# A minibinder against a SnoaL-like domain

We begin with an 80-residue helical minibinder resting against its target, a SnoaL-like domain-containing protein from the Terrabacteria group.

Starting design: SKREIRRRKMELKFRATQIAIAYGDLTDEEMHRIFVEADDDEFVELLDAEDVSEWFKQDFKGAELILQAREEMKELNALE

Target: MLIPNDFRALADRIEIAALGAEFSDAVMMRDPDRLLTLFTDDAVLRIPDAQIELTGRAELQHALPRMQAAWEYFIQHTHAGVVELDGDTAAGRAPILELGRLKSGSSHSNYAIYHDRYRRTPDGWKFTERVYEIRYLDNSPLPGAPPGEHGLDVDVSAARLQG

Predicted complex (target, then binder):
């Protein structure tokens, strides 16, 4: 039950949850410009299991479009997670399910958790840190493909969208 | 155990692939040869220091990380 004077906390939680969904959508839609808008200028993205750390706008702007372009196809679902608000900052976790095949042929299927930190900015809530923790990894070759790739002529908007 | 070695090799290959994408300048064909076609021994041989230097040029961090992955694969191969 919400009390009117607590509406800000509810709005904050909704906006923060939307950041996770926006992240996955921007990656799948091949929209690195939008993806970068989700982060503060000093944000850090870490993938400890791969020993990758990208610090700040310059490193993120260089690496994220390259990583996104490497996939033949990539699917990522951000699931409902947890958020702990503390004024103009927050921390949380978001479960991730993803799979993809690189243009080079490598495949992966991951169950993972993003450990996130957030800050309220003049442009809204942004990620200050995302840490990708793999909970399950399967790099067996993926046998499937996106619809329409193997002779199926299915006219759907996804097949006609950029990127 | 054999299951643990296989699991560590799987995690290592994922890690090395991500390092190569994030920091390296490999072509899709080079990536395919090393991370898809190569067996575990070929993986070690294909990631020699001279080729790694060329693929990672001025990115010292990426070169160190990929060579560490190479050395870990050598160790895992020796356990089998």
């Amino acid at each position: 039950m919400l009390i009117p004077n607590d509406f800000r906390a509810l709005a904050d939680r909704i906006e923060i949850a939307a950041l996770g969904a926006e992240f996955s959508d921007a990656v799948m839609m091949r929209d690195p410009d939008r993806l970068l808008t989700l982060f503060t200028d000093d944000a850090v993205l870490r993938i400890p299991d791969a020993q990758i750390e990208l610090t700040g706008r310059a490193e993120l702007q260089h690496a994220l479009p390259r990583m996104q372009a490497a996939w033949e196809y990539f699917i990522q679902h951000t699931h409902a997670g947890v958020v702990e608000l503390d004024g103009d900052t927050a921390a949380g976790r978001a479960p991730i399910l993803e799979l993809g095949r690189l243009k080079s042929g490598s495949s992966h299927s991951n169950y993972a958790i993003y450990h996130d930190r957030y800050r309220r900015t003049p442009d809204g809530w942004k990620f200050t840190e995302r840490v990708y923790e793999i909970r399950y990894l399967d790099n067996s070759p993926l046998p499937g493909a996106p619809p329409g790739e193997h002779g199926l002529d299915v006219d759907v908007s996804a097949a006609r969208l950029q990127g | 155990s054999k299951r643990e070695i296989r699991r560590r090799k799987m995690e290592l290959k994922f890690r090395a692939t991500q390092i190569a994408i994030a920091y390296g300048d490999l072509t899709d064909e080079e990536m395919h040869r090393i991370f898809v076609e190569a067996d575990d021994d070929e993986f070690v041989e294909l990631l020699d220091a001279e080729d790694v230097s060329e693929w990672f040029k001025q990115d010292f961090k990426g070169a160190e990380l990929i060579l560490q992955a190479r050395e870990e694969m050598k160790e895992l191969n020796a356990l089998e």

Every structure here is a computer model, and every effect on binding is predicted from those models rather than measured.

Binder helix 1 supplies much of the interface. Its F14 lies against target H108, I134 and L137, its R15 against target D49, A50 and Q51, and its I21 against target M67, A70 and L102. The loop that follows reaches target R66. Binder helix 2 covers the target's turn around S104, and helix 5 meets target Q51.

## The faces of helices 1 and 2

Let's take F35S first, in helix 2, where the binder's phenylalanine only grazes target S106. Predicted engagement of the target wanes. The serine cannot be placed reliably, so its contacts offer no explanation, and the starting design remains the running best.

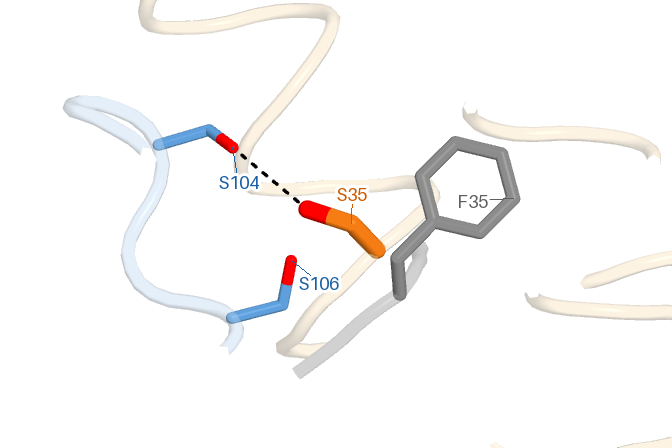
F35S beside target S104 and S106, with the old side chain in gray, the new one in orange and target residues in blue. Only one of the repeated predictions is pictured each time, with dashes for its possible hydrogen bonds; the description keeps to bonds found in a majority of the models.

On helix 1, F14W enlarges the ring that lies against target H108, I134 and L137. Under this mutation, the computed affinity moves upward. Tryptophan keeps those partners and adds target D49 and A50, probably because its broader ring spans both sides of this patch. We carry F14W forward.

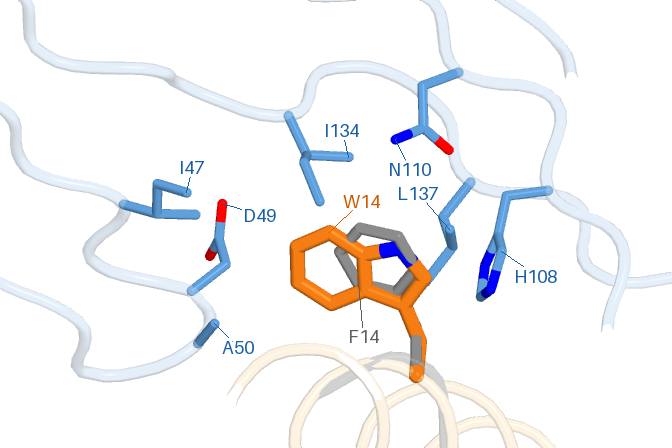
F14W among target I47, D49, A50, H108, N110, I134 and L137.

I19W puts the same large ring farther along helix 1, where isoleucine brushes target A50 and I52. This variant is predicted to be a weaker binder than the running best. The tryptophan covers target A50, Q51 and I52 and hydrogen-bonds to the A50 backbone. However, binder R15 and L65 lose target Q51, and binder Y23 loses its hydrogen bond to target E53. The added bulk seems to displace its neighbours.

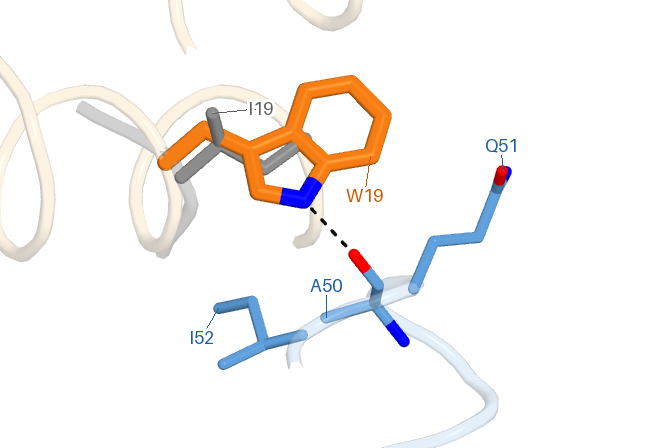
I19W beside target A50, Q51 and I52.

## Early helix 1 and the connecting loop

M10I/G24S changes a helix 1 methionine resting on target L137 and N139, along with a loop glycine whose backbone hydrogen-bonds to target R66. The prediction flags affinity as down. Binder I10 keeps both partners and adds a backbone hydrogen bond to target N139, but S24 hardly reaches target R66, and binder R15 loses target Q51. The pair alone cannot tell us which mutation is responsible.

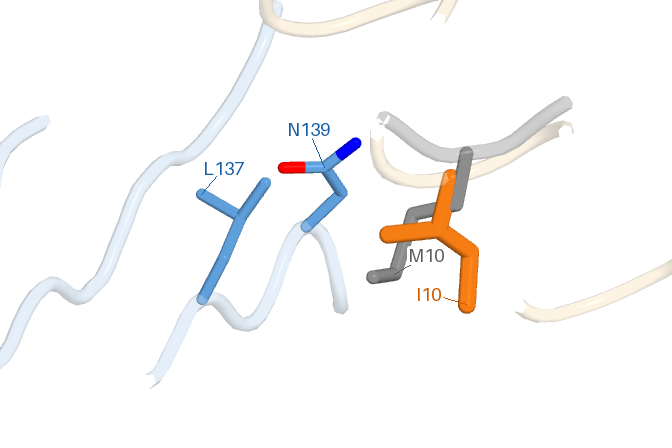
The M10I mutation of this pair, with target L137 and N139.

Now consider M10I alone, replacing that same methionine against target L137 and N139. It is a loss for predicted binding. Here the isoleucine keeps only a faint contact with target N139. A side chain that branches so near the backbone may suit this helical position poorly.

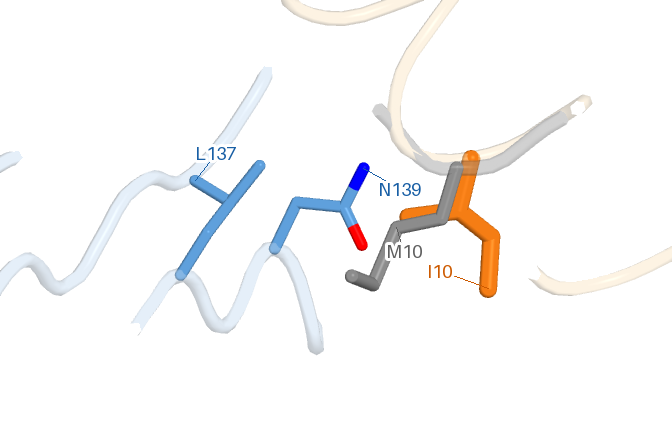
M10I beside target L137 and N139.

Next door, E11L replaces a glutamate that leans on target L137. The binder bearing E11L is predicted to outperform the running best. Leucine has the same partner, so the likely reason is chemistry: a nonpolar side chain suits the target's leucine, and no charge has to be partly stripped of water. E11L joins F14W in the running best.

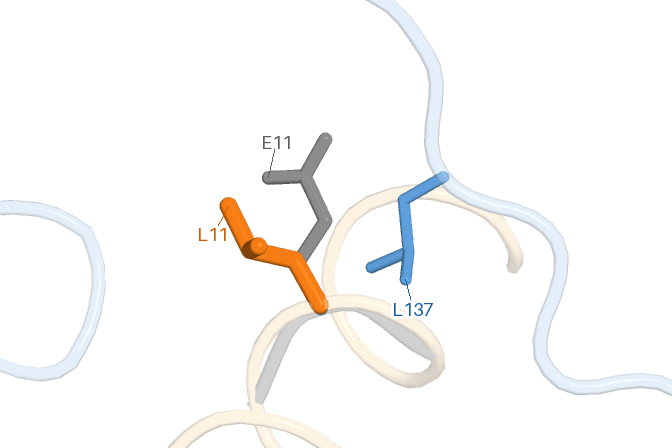
E11L beside target L137.

M10L returns to the methionine, which now contacts target N139 and hydrogen-bonds to it through the binder backbone. Modelled engagement persists essentially unchanged. Leucine preserves both interactions, and binder W14 picks up target Y132. Leucine branches farther out than isoleucine, which may be why it is tolerated. We keep M10.

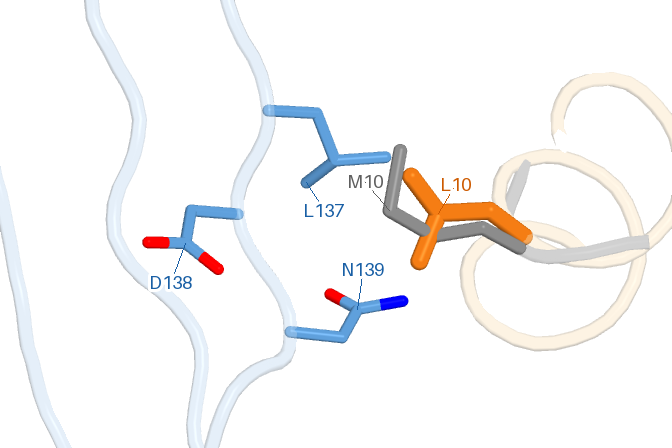
M10L with target L137, D138 and N139.

In the loop, G24R replaces the glycine whose backbone bonds to target R66. Under G24R, the expected affinity moves downward. That bond disappears, as does the one from the backbone of binder I21, although binder I19 gains target I52. Two arginines may repel, but neutral serine also lost the bond, suggesting that the loop needs glycine's backbone freedom.

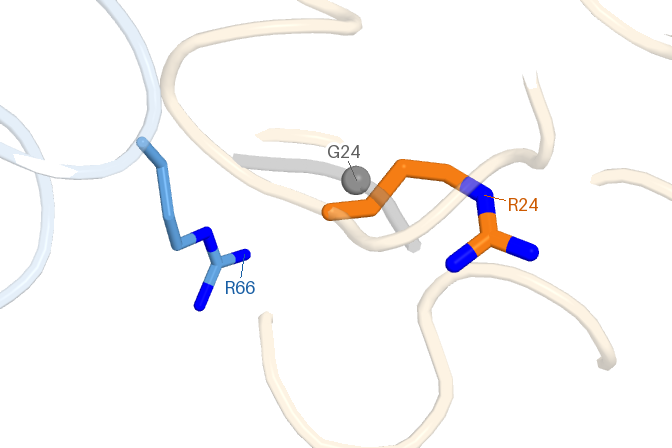
G24R beside target R66.

## The middle of helix 1 and the helix 2 flank

W14S/Q68V replaces the tryptophan, now spread over target I47, D49, A50, I134 and L137, and a helix 5 glutamine that skims target Q51. This variant is predicted to be a far weaker binder than the running best. Serine only brushes target H108 and N139, and valine finds no lasting partner. Binder D25 also loses a salt bridge to target R66, and binder M10 and R15 give up interactions. The missing ring is the likelier cause, though the pair does not isolate it.

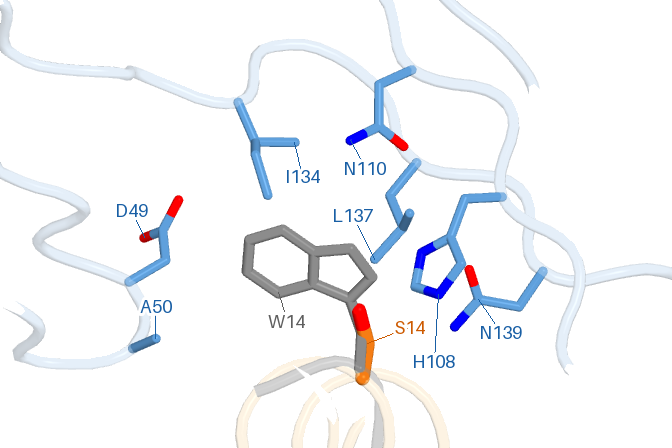
W14S among target D49, A50, H108, I134, L137 and N139.

F35L keeps a nonpolar side chain where helix 2's phenylalanine grazes target S106. The calculation flags affinity as sharply down. Leucine makes the same glancing contact, so the contacts do not explain the drop. Since serine also fares poorly, perhaps the ring supports the binder's own fold.

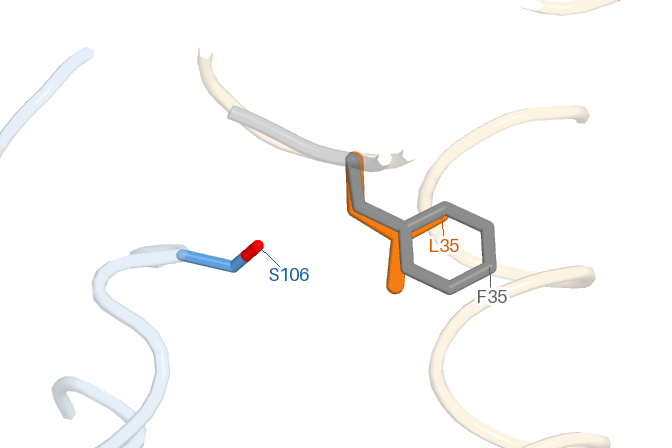
F35L beside target S106.

One turn earlier, H32I removes a histidine that rests on target S104 and hydrogen-bonds to its backbone. H32I is a large loss for predicted binding. Isoleucine still touches that serine but cannot make the bond, and binder D28, M31 and V36 lose target K103, S104 and S106, respectively. The histidine's bond plausibly holds helix 2 against this turn.

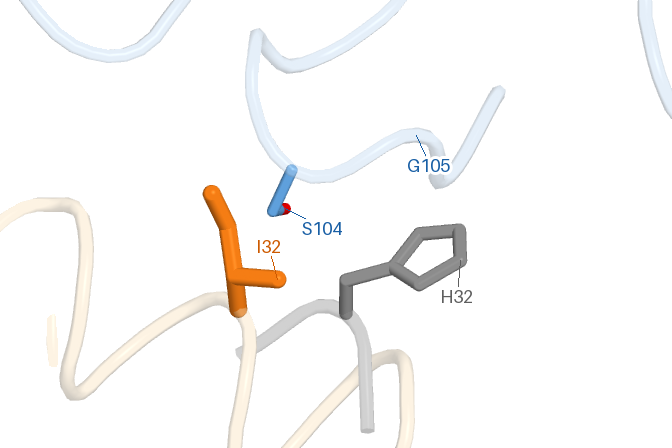
H32I with target S104 and G105.

I21Q/F35Y adds polarity in two places. Binder I21 lies against target M67, A70 and L102, with its backbone bonded to target R66, while binder F35 skims target S106. The binder bearing both mutations is predicted to underperform the running best. Glutamine retains only target L102, and tyrosine stays at the edge of target S106. Either the lost helix 1 contacts or the added hydroxyl could be responsible.

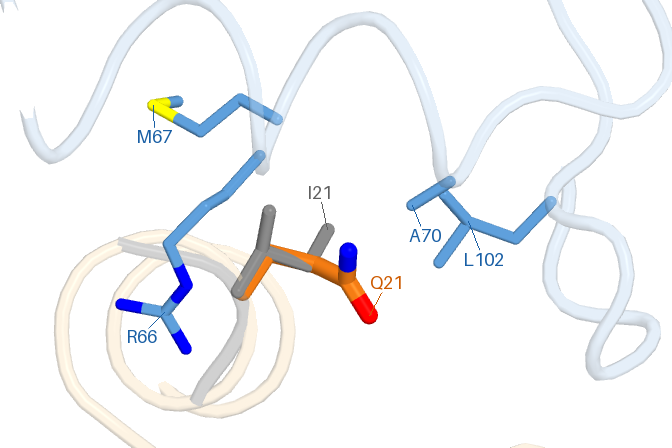
I21Q among target R66, M67, A70 and L102.

W14S/V36Q changes the tryptophan over the target patch around I47 and I134, together with a helix 2 valine lying on target G105 and S106. Predicted engagement wanes steeply. Glutamine forms hydrogen bonds with target S106, including its backbone, but binder S14 only skirts target H108, L137 and N139, and binder M10 loses its backbone bond. Both variants containing W14S fall far, which points toward the lost ring without proving it.

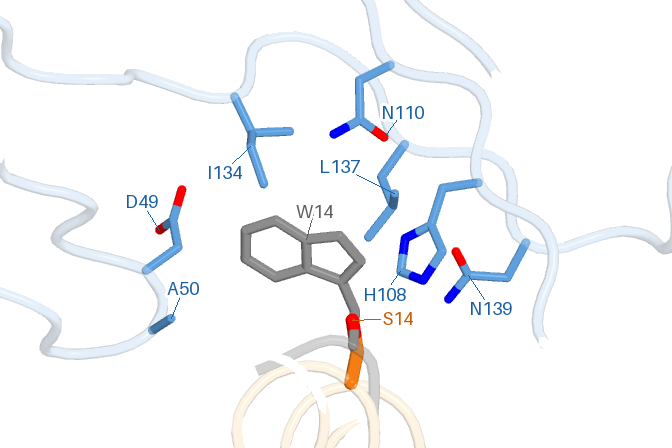
W14S with target D49, A50, H108, N110, I134, L137 and N139.

## The ends of helix 1 and the edge of helix 5

A22I/L65K enlarges a helix 1 alanine touching target I52 and puts a charge where helix 5's leucine meets target Q51. Under this pair, the computed affinity moves upward. Isoleucine reaches target I52, A63 and M67, and its backbone bonds to target R66. Lysine hydrogen-bonds to the backbone of target Q51, and binder W14 gains target Y132.

In exchange, binder Y23 leaves target I52, and both it and binder K61 lose hydrogen bonds to target E53. Fuller nonpolar packing and the new bonds may outweigh these losses, but we cannot credit either mutation alone. Both are carried forward.

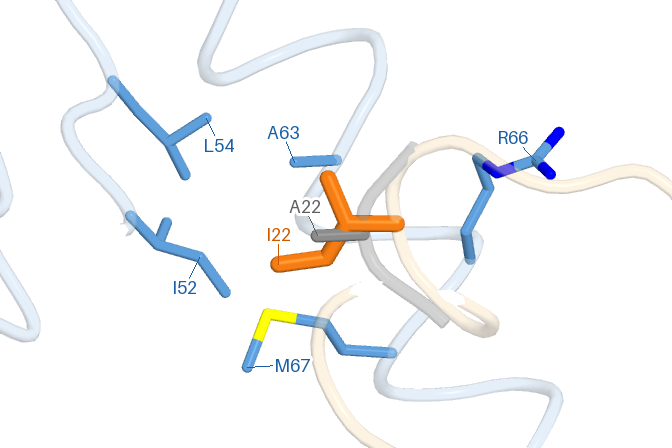
A22I among target I52, L54, A63, R66 and M67.

Near the start of helix 1, R7Y replaces an arginine with no consistent target partner. This variant is about level with the running best in predicted binding. Tyrosine just brushes target I134 and L137, probably too lightly to matter, so R7 stays.

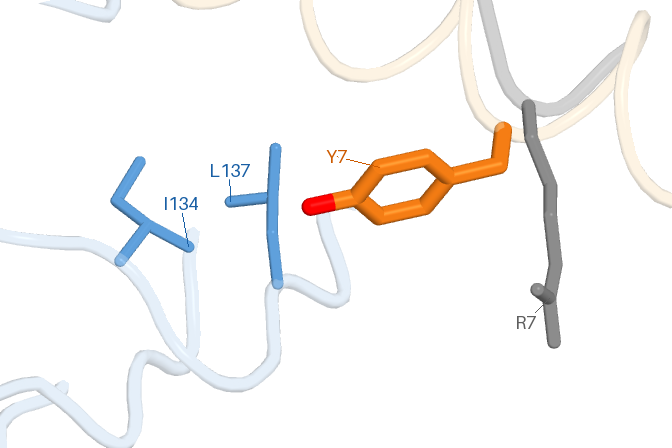
R7Y beside target I134 and L137.

I21T shrinks the isoleucine that contacts target M67, A70 and L102 and bonds through its backbone to target R66. The affinity prediction comes back roughly flat. Threonine keeps only target M67. Elsewhere, binder M31 loses target S104, binder K65 loses its bond to target Q51, and binder I19 gains target I52. The contacts do not explain why the losses cost so little, and we keep I21.

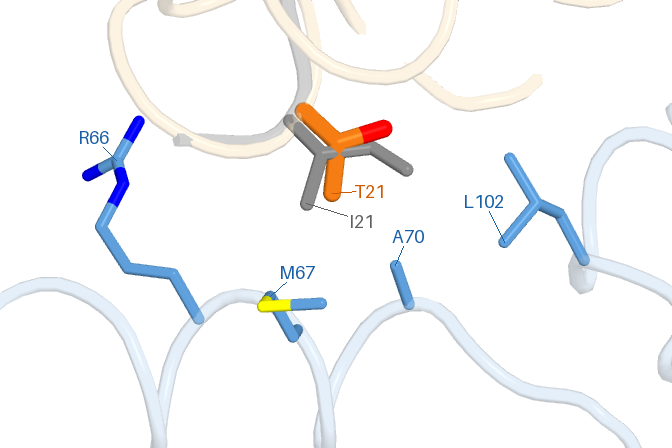
I21T among target R66, M67, A70 and L102.

## The whole interface

The best design overall is E11L/F14W/A22I/L65K. It is predicted to bind far better than the starting design, and its interface is modelled with confidence.

Final design: SKREIRRRKMLLKWRATQIAIIYGDLTDEEMHRIFVEADDDEFVELLDAEDVSEWFKQDFKGAEKILQAREEMKELNALE

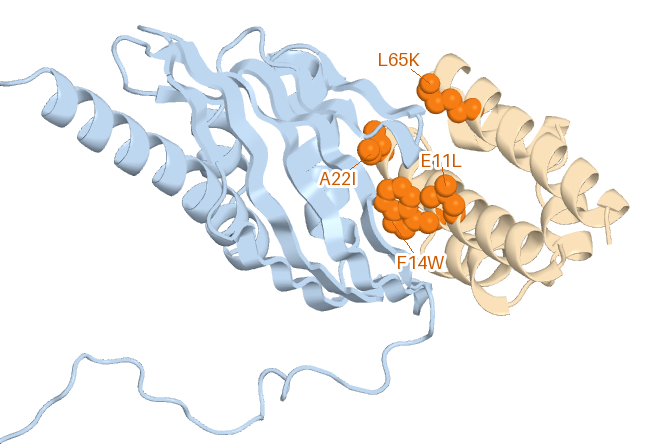
The final complex, with the target in pale blue, the binder in pale orange and the side chains changed by E11L/F14W/A22I/L65K as orange spheres.

So what does this target want? The predictions favor a largely nonpolar face on binder helix 1, with a broad tryptophan at 14 spanning target A50 and I134, and leucine at 11 against target L137. They also favor isoleucine at 22, between target I52 and M67, paired with lysine at 65 reaching the backbone of target Q51.

Around that face, they favor keeping the binder's glycine at 24 for its backbone bond to target R66, histidine at 32 for its bond to target S104, and phenylalanine at 35 despite its slight contact. Binder position 10 accepts methionine or leucine, and 21 accepts isoleucine or threonine.

They argue against isoleucine at 10, tryptophan at 19 and, probably, a small polar residue at 14. In these models, a side chain that gains contacts can still cost affinity, so always check what its neighbours give up.